Biochemist: What are the two sequences?

Structural biologist: The target is the ribosomal silencing factor RsfS from Actinomycetes: MAVSDTVLSAVHVAAKAAADKLSEDIVAIDVSSRLPFADAFLLASADTDRQVKAVVSAVEDELREAGFSVQRREGLEAATWVAVEADGLMVHVFQPEERHYYGLERLWKDCPRIDISADIQTAPAAVTA

The starting binder is a nanobody: QVQLVESGGGLVQTGGSLRLSCAASGRTSNIAAMGWFRQAPGKEREFVSSIFWGSAVSFYANSVKGRFTISRDNAKNTVYLQMNSLKAEDTAVYYCAAIVDLEGSFIAPEDYDYWGQGTQVTVSS

Backbone model:
């Protein structure tokens, strides 16, 4: 793994938070070898501006609770694409049309993925609640 | 075609501030992102910052985070780079660039379709 253990921990915290708010298509990307400004990206989709805001809020709250510093947040007013930066992690929450248009996954398709399968395994448990 | 014109460069002391501007003209409706690169003597052109036009989501090189702020003015088709807490290593020619075809990365110079002529920033110690 090229990312530090600290950044990796932030990825897992953010992925769990995004999954708990029922965001979709959650992908974590190790961009540390390609980008001069971040070590990891976490991408997620939510269908409406309200859901995007809820996902962003949950991610920020869980990152702060885990001891990470949220340094920057952009795009929240329109909430079609919101970016949150914390300690080498950038979390990107999109409505699906914006995710397709900007194509961040295509830009980094050759970068290693970070395994977040354990973090996003909440859907079967949510059915029992 | 898109034309880009930078302004705002100059000589400034360490710790000082400058604000660069880049005005876009021509077929600007197709611009997907705009950014700033810089090139010091003997070095390759390096990424400084970018902003996506529709979303205003921005990215910064680690060397400038917390000191530089990119912003845009839609009415003027202009991007700005507010440069604070300037250091000697910030000395370079700063280039504005634009992407109209969002198919490559936004951090490599070869991904940008249009370029300005550059503006010199010199930070004296």
């Amino acid at each position: 793994m090229a990312v530090s253990d600290t950044v990796l921990s932030a990825v897992h915290v953010a992925a769990k938070a995004a999954a708990d708010k029922l965001s979709e298509d959650i992908v974590a990307i190790d961009v540390s070898s390609r980008l001069p400004f971040a070590d990891a990206f976490l991408l997620a989709s939510a269908d409406t501006d309200r859901q995007v805001k809820a996902v962003v809020s949950a991610v920020e709250d869980e990152l702060r609770e885990a001891g990470f510093s949220v340094q920057r947040r952009e795009g929240l007013e329109a909430a079609t694409w919101v970016a949150v930066e914390a300690d080498g992690l950038m979390v990107h929450v999109f409505q699906p049309e914006e995710r397709h248009y900007y194509g961040l996954e295509r830009l980094w398709k050759d970068c290693p993925r970070i395994d977040i399968s354990a973090d996003i395994q909440t859907a079967p448990a949510a059915v029992t609640a | 075609q898109v034309q880009l014109v930078e302004s705002g460069g100059g000589l400034v002391q360490t710790g000082g501030s400058l604000r660069l501007s880049c005005a876009a003209s021509g077929r600007t409706s197709n611009i997907a992102a705009m950014g700033w690169f810089r090139q010091a003597p003997g070095k390759e052109r390096e990424f400084v910052s970018s902003i996506f036009w529709g979303s205003a989501v921005s990215f910064y090189a680690n060397s400038v985070k917390g000191r530089f702020t990119i912003s845009r003015d839609n009415a003027k088709n202009t991007v700005y780079l507010q440069m604070n807490s300037l250091k000697a290593e910030d000395t370079a020619v700063y280039y504005c660039a634009a992407i109209v075809d969002l198919e490559g990365s936004f951090i490599a110079p070869e991904d940008y379709d249009y370029w300005g002529q550059g503006t010199q920033v010199t930070v004296s110690s």

Numbering runs sequentially along each chain, without an antibody scheme. All structures and binding effects here come from computation, not experiment.

Biochemist: Where does the nanobody sit?

Structural biologist: Its CDR2 lies against target strands carrying Arg72, Glu74, Trp81, Ala83, Met90 and His92. CDR3 reaches the target's Leu35, Phe37, Tyr102, Leu107 and Trp108. From the framework, Asn62 hydrogen-bonds to the backbone of target Pro36, and Lys65 forms a salt bridge with target Glu85.

Biochemist: The first trial is S58T in CDR2, where serine hydrogen-bonds to target Arg72 and Glu74. What happens?

Structural biologist: Predicted affinity is about the same, so the starting design remains the running best. Threonine keeps the hydroxyl and the hydrogen bonds, which probably explains the tie. It also rests against Glu74, while binder Phe106 loses touch with target Trp108.

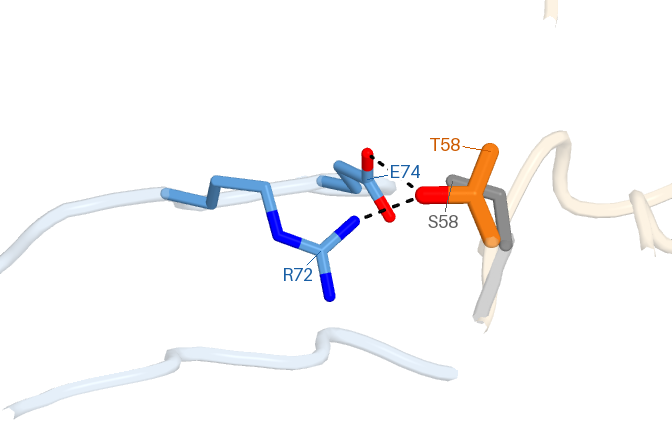
S58T beside target Arg72 and Glu74, with the old side chain gray, the new one orange and target residues blue. Here and below, any dashes link polar atoms that lie close in one sampled model; a bond that most other predictions lack is treated as absent in the text.

Biochemist: What about S55K? That CDR2 serine touches target Trp81.

Structural biologist: The modelled interaction hardly shifts, and Ser55 stays. Lysine contacts the target's Trp81 and Tyr102, hydrogen-bonds to Thr80 and forms a salt bridge with Glu98. The cost of desolvating and ordering a flexible, charged side chain may cancel those additions.

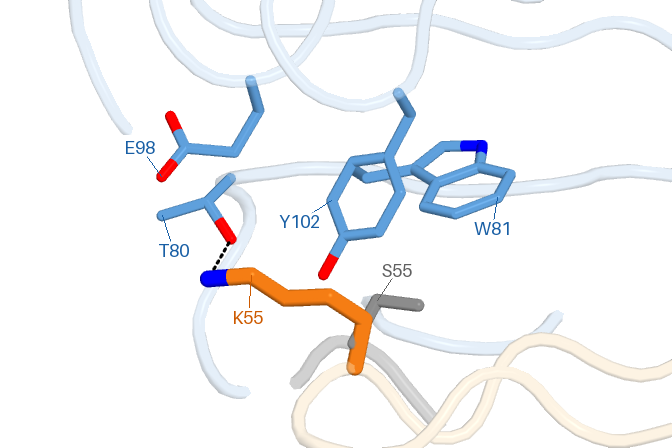
S55K with target Thr80, Trp81, Glu98 and Tyr102.

Biochemist: Now V57I in CDR2 together with S105P in CDR3. The valine lies against target Trp81 and Ala83, the serine against target Trp108.

Structural biologist: The pair is expected to enhance affinity and becomes the running best. Both keep their earlier partners, while Ile57 adds target Glu74 and Pro105 adds target Leu107. Isoleucine may fill the space better and proline may stiffen the loop, but this trial cannot separate them.

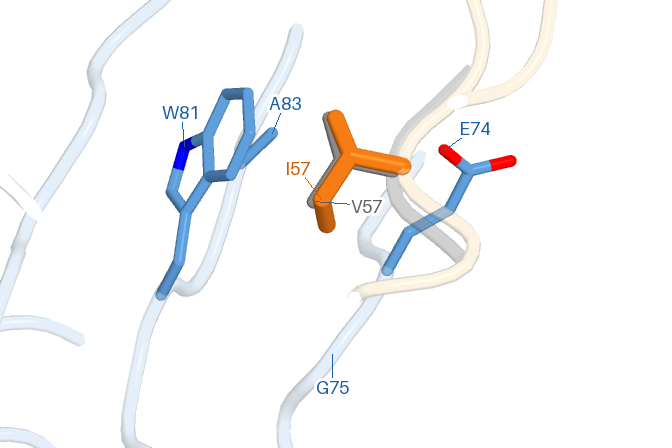
V57I among target Glu74, Gly75, Trp81 and Ala83.

Biochemist: How do A32I and F59K fare together? Ala32 in CDR1 has no persistent target contact, and Phe59 in CDR2 meets target Phe37, Met90 and His92.

Structural biologist: They bring a large predicted loss and are dropped. The variant cannot be placed reliably on the target, so there are no new contacts to read. A charge in that largely hydrophobic patch is a plausible cause, though A32I may contribute.

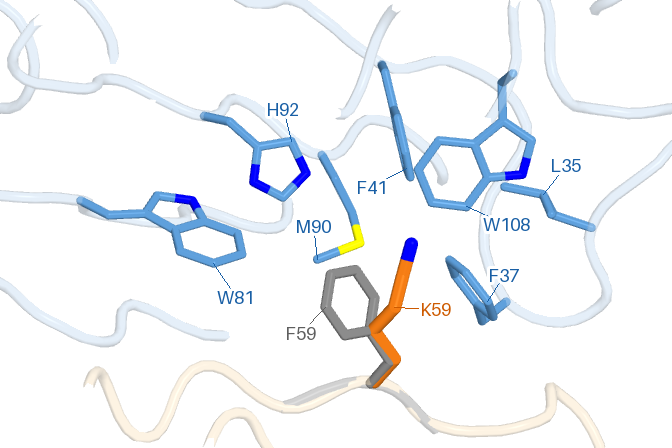
F59K overlaid on the earlier design's pose, with target Leu35, Phe37, Phe41, Trp81, Met90, His92 and Trp108.

Biochemist: And E103Q in CDR3, where the glutamate only grazes target Leu107?

Structural biologist: It is computed to be neutral, so the running best stands. Glutamine has no lasting target contact, and binder Pro105 slips off target Trp108. The charge here seems to matter little.

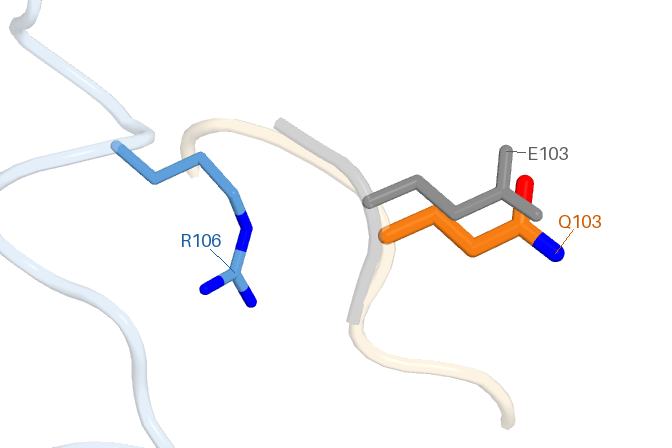
E103Q near target Arg106.

Biochemist: What does F59L do, replacing the ring that meets target Phe37, Met90 and His92?

Structural biologist: The modelled interaction gets weaker, and Phe59 is retained. Leucine keeps Phe37 and Met90 but misses His92. CDR3 contacts shift too: Leu102 picks up target Tyr101, but Pro105 and Phe106 lose target Trp108, and Phe106 also loses target Phe37. Hydrophobicity alone is apparently insufficient without the ring's reach and flat shape.

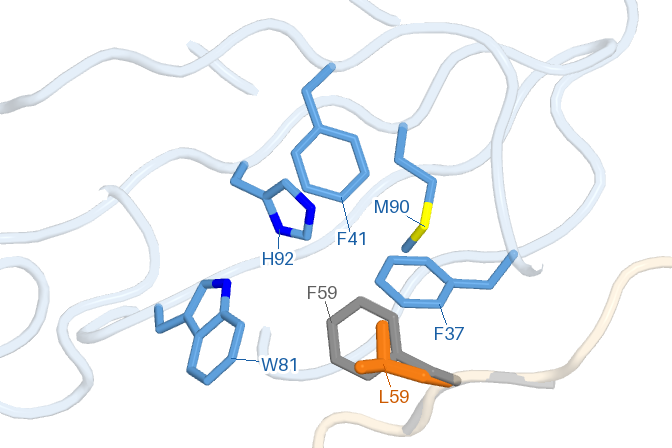
F59L with target Phe37, Phe41, Trp81, Met90 and His92.

Biochemist: Next come S55M and I107L. Ser55 now touches target Trp81 and Tyr102, and Ile107 in CDR3 lies along target Leu35, Pro36 and Phe37.

Structural biologist: That combination is computed to be unfavorable, and neither change is kept. Both new residues have the same partners as before, and binder Phe106 even gains target Leu107. The contacts don't explain the loss or show which change causes it.

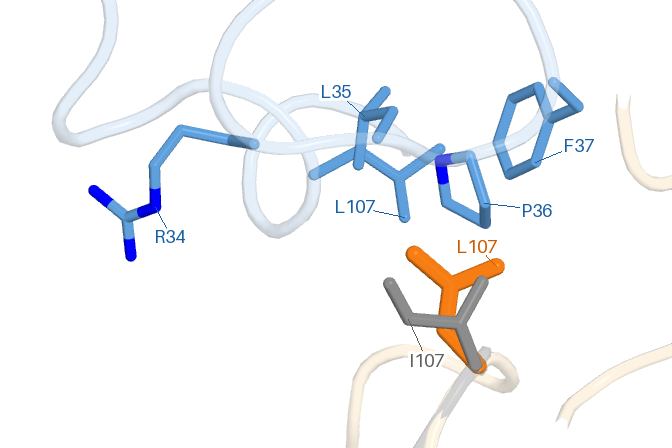
Binder I107L beside target Arg34, Leu35, Pro36, Phe37 and Leu107.

Biochemist: What about F52G? This CDR2 phenylalanine rests on target Trp81 and Tyr102.

Structural biologist: It is expected to reduce affinity sharply, so Phe52 stays. No dependable binding arrangement emerges. Glycine removes the aromatic contact and loosens the backbone, and either could undermine CDR2's fit.

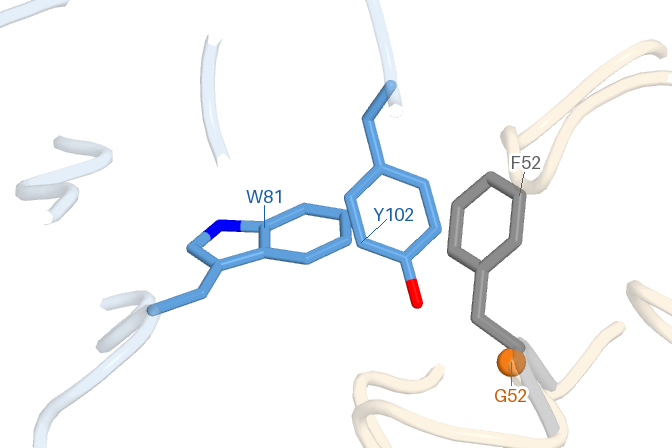
F52G overlaid on the earlier design's pose, with target Trp81 and Tyr102.

Biochemist: And A56G, at a CDR2 alanine that just brushes target Glu74?

Structural biologist: There is no appreciable predicted gain or loss, and the running best keeps alanine. Glycine has the same marginal contact, suggesting the methyl group does little at the interface.

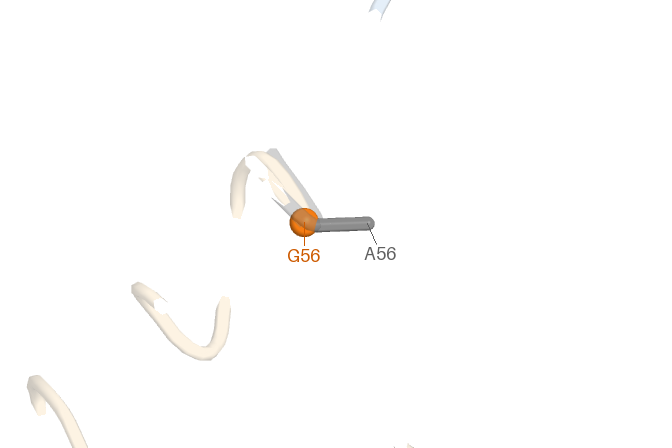
A56G, with no target residue close enough to be drawn.

Biochemist: Now S58T is paired with F106P. Ser58 hydrogen-bonds to target Arg72 and Glu74, and Phe106 in CDR3 contacts target Phe37 and Trp108.

Structural biologist: The pair is level with the running best by the score and is not adopted. Thr58 behaves as before, while Pro106 keeps Trp108 and gives up Phe37. Binder Ile107 loses target Pro36, but Phe52 gains target Leu104 and Phe59 gains target Trp108. Those adjustments may compensate for the missing ring.

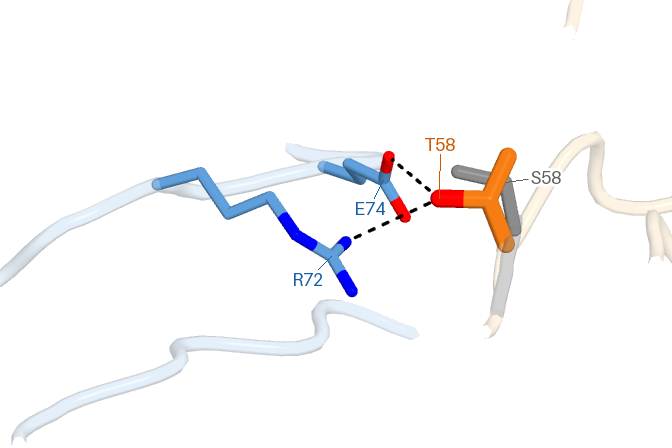
S58T with target Arg72 and Glu74.

Biochemist: What if I57V restores the valine, with Pro105 still present? The isoleucine touches target Glu74, Trp81 and Ala83.

Structural biologist: The result is a predicted loss, so Ile57 is carried forward. Valine keeps Trp81 and Ala83 but no longer reaches Glu74. This isolates a contribution from isoleucine, probably through the fuller packing of its extra carbon. Whether Pro105 helps remains open.

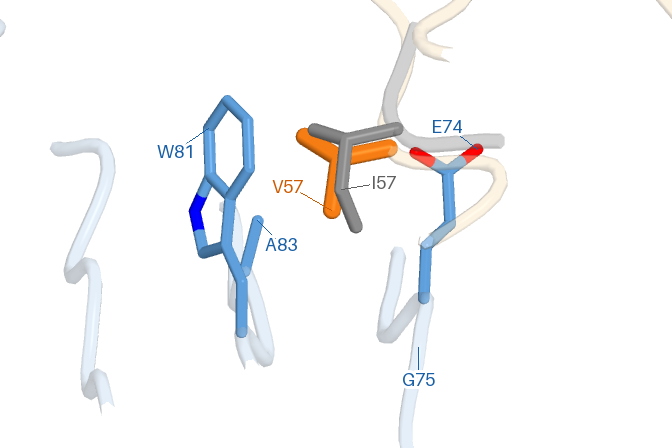
I57V among target Glu74, Gly75, Trp81 and Ala83.

Biochemist: How about A33L in CDR1? The alanine makes no sustained contact with the target.

Structural biologist: The modelled interaction gets stronger, making this the running best. Leucine has no sustained target contact either, so the interface offers no direct explanation. It might support the binding loops from within the nanobody, but that is conjecture.

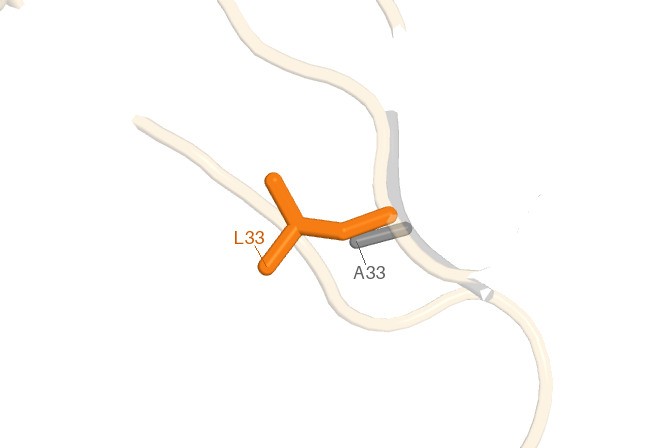
A33L, with no target residue near enough to be drawn.

Biochemist: Then I107D, at the binder isoleucine lying along target Leu35, Pro36 and Phe37?

Structural biologist: This variant is superior by the score and takes over as the running best. Aspartate keeps Leu35 and forms a salt bridge with target Arg34. It gives up Pro36 and Phe37, and binder Asn62 also loses Phe37. Pairing with the arginine seems to outweigh the lost nonpolar contact.

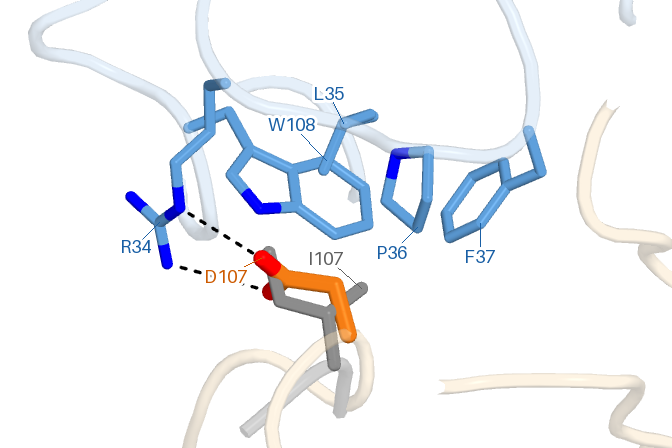
I107D with target Arg34, Leu35, Pro36, Phe37 and Trp108.

Biochemist: What does F59T do? In this running best, Phe59 contacts target Phe37, Trp81, Met90 and His92.

Structural biologist: It is computed to be strongly unfavorable, and the phenylalanine stays. Threonine retains only Phe37, and a new contact between binder Pro105 and target Arg34 does not make up for it. A short, polar side chain probably leaves the patch unfilled, consistent with the milder predicted loss for leucine.

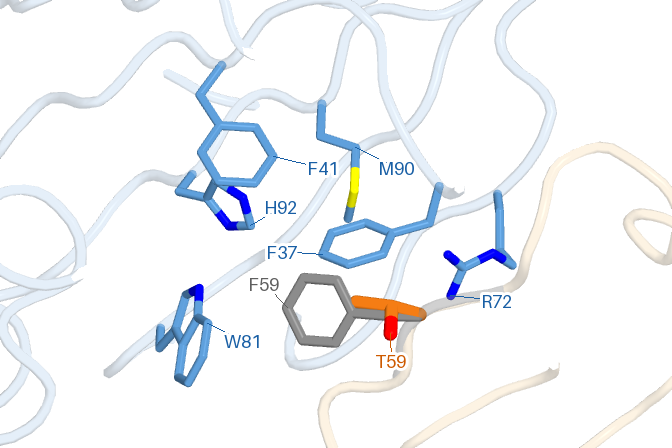
F59T with target Phe37, Phe41, Arg72, Trp81, Met90 and His92.

Biochemist: And I57K, where isoleucine sits against target Glu74, Trp81 and Ala83?

Structural biologist: The predicted loss is large, and the change is discarded. The complex has no trustworthy modelled arrangement. Despite the nearby glutamate, the position appears to need branched, nonpolar bulk, which lysine lacks and valine supplies less fully.

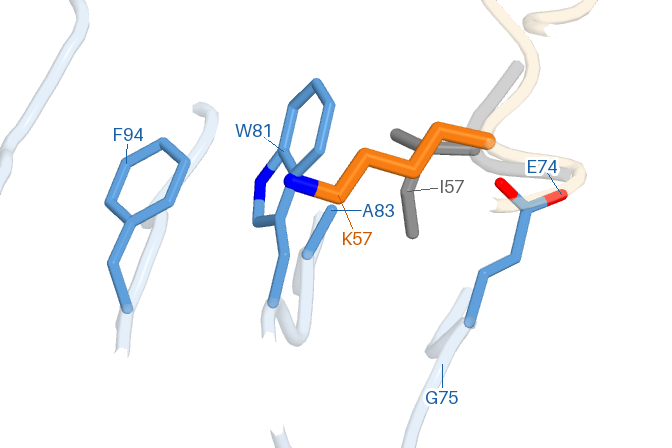
I57K overlaid on the earlier design's pose, with target Glu74, Gly75, Trp81, Ala83 and Phe94.

Biochemist: Which design is best overall?

Structural biologist: The one carrying A33L, V57I, S105P and I107D. It shows a large predicted gain over the start, with a confidently modelled interface: QVQLVESGGGLVQTGGSLRLSCAASGRTSNIALMGWFRQAPGKEREFVSSIFWGSAISFYANSVKGRFTISRDNAKNTVYLQMNSLKAEDTAVYYCAAIVDLEGPFDAPEDYDYWGQGTQVTVSS

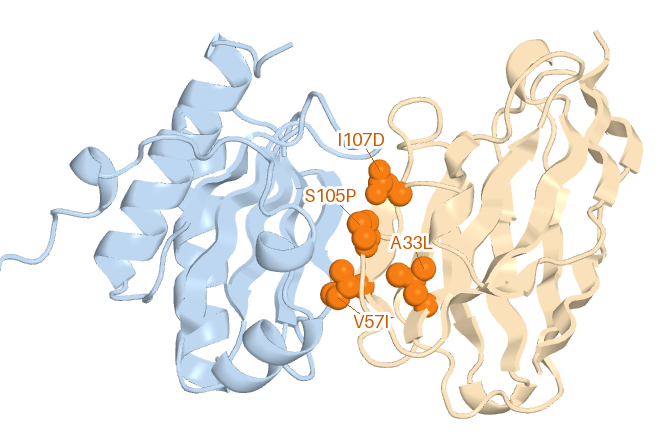
The whole final complex, with the target pale blue, the binder pale orange and side chains that differ from the start as orange spheres.

Biochemist: So what does this target want from a binder?

Structural biologist: The predictions favor a hydrophobic core in CDR2. That means Phe52 against target Trp81 and Tyr102, Ile57 against target Glu74, Trp81 and Ala83, and Phe59 spanning target Phe37, Trp81, Met90 and His92.

Around that core, they favor aspartate at binder position 107, facing target Arg34, and leucine at 33, for unclear reasons. Serine and threonine serve equally at 58, hydrogen-bonding to target Arg72 and Glu74. The framework contacts of Asn62 and Lys65 persist, though neither residue is varied, and Pro105 is retained without separate evidence of benefit.

The predictions argue against shrinking the side chains at binder positions 52, 57 or 59, and against lysine at 57 and probably 59. Positions 56 and 103 tolerate the changes tried, as 55 tolerates lysine, whose added salt bridge brings no predicted gain.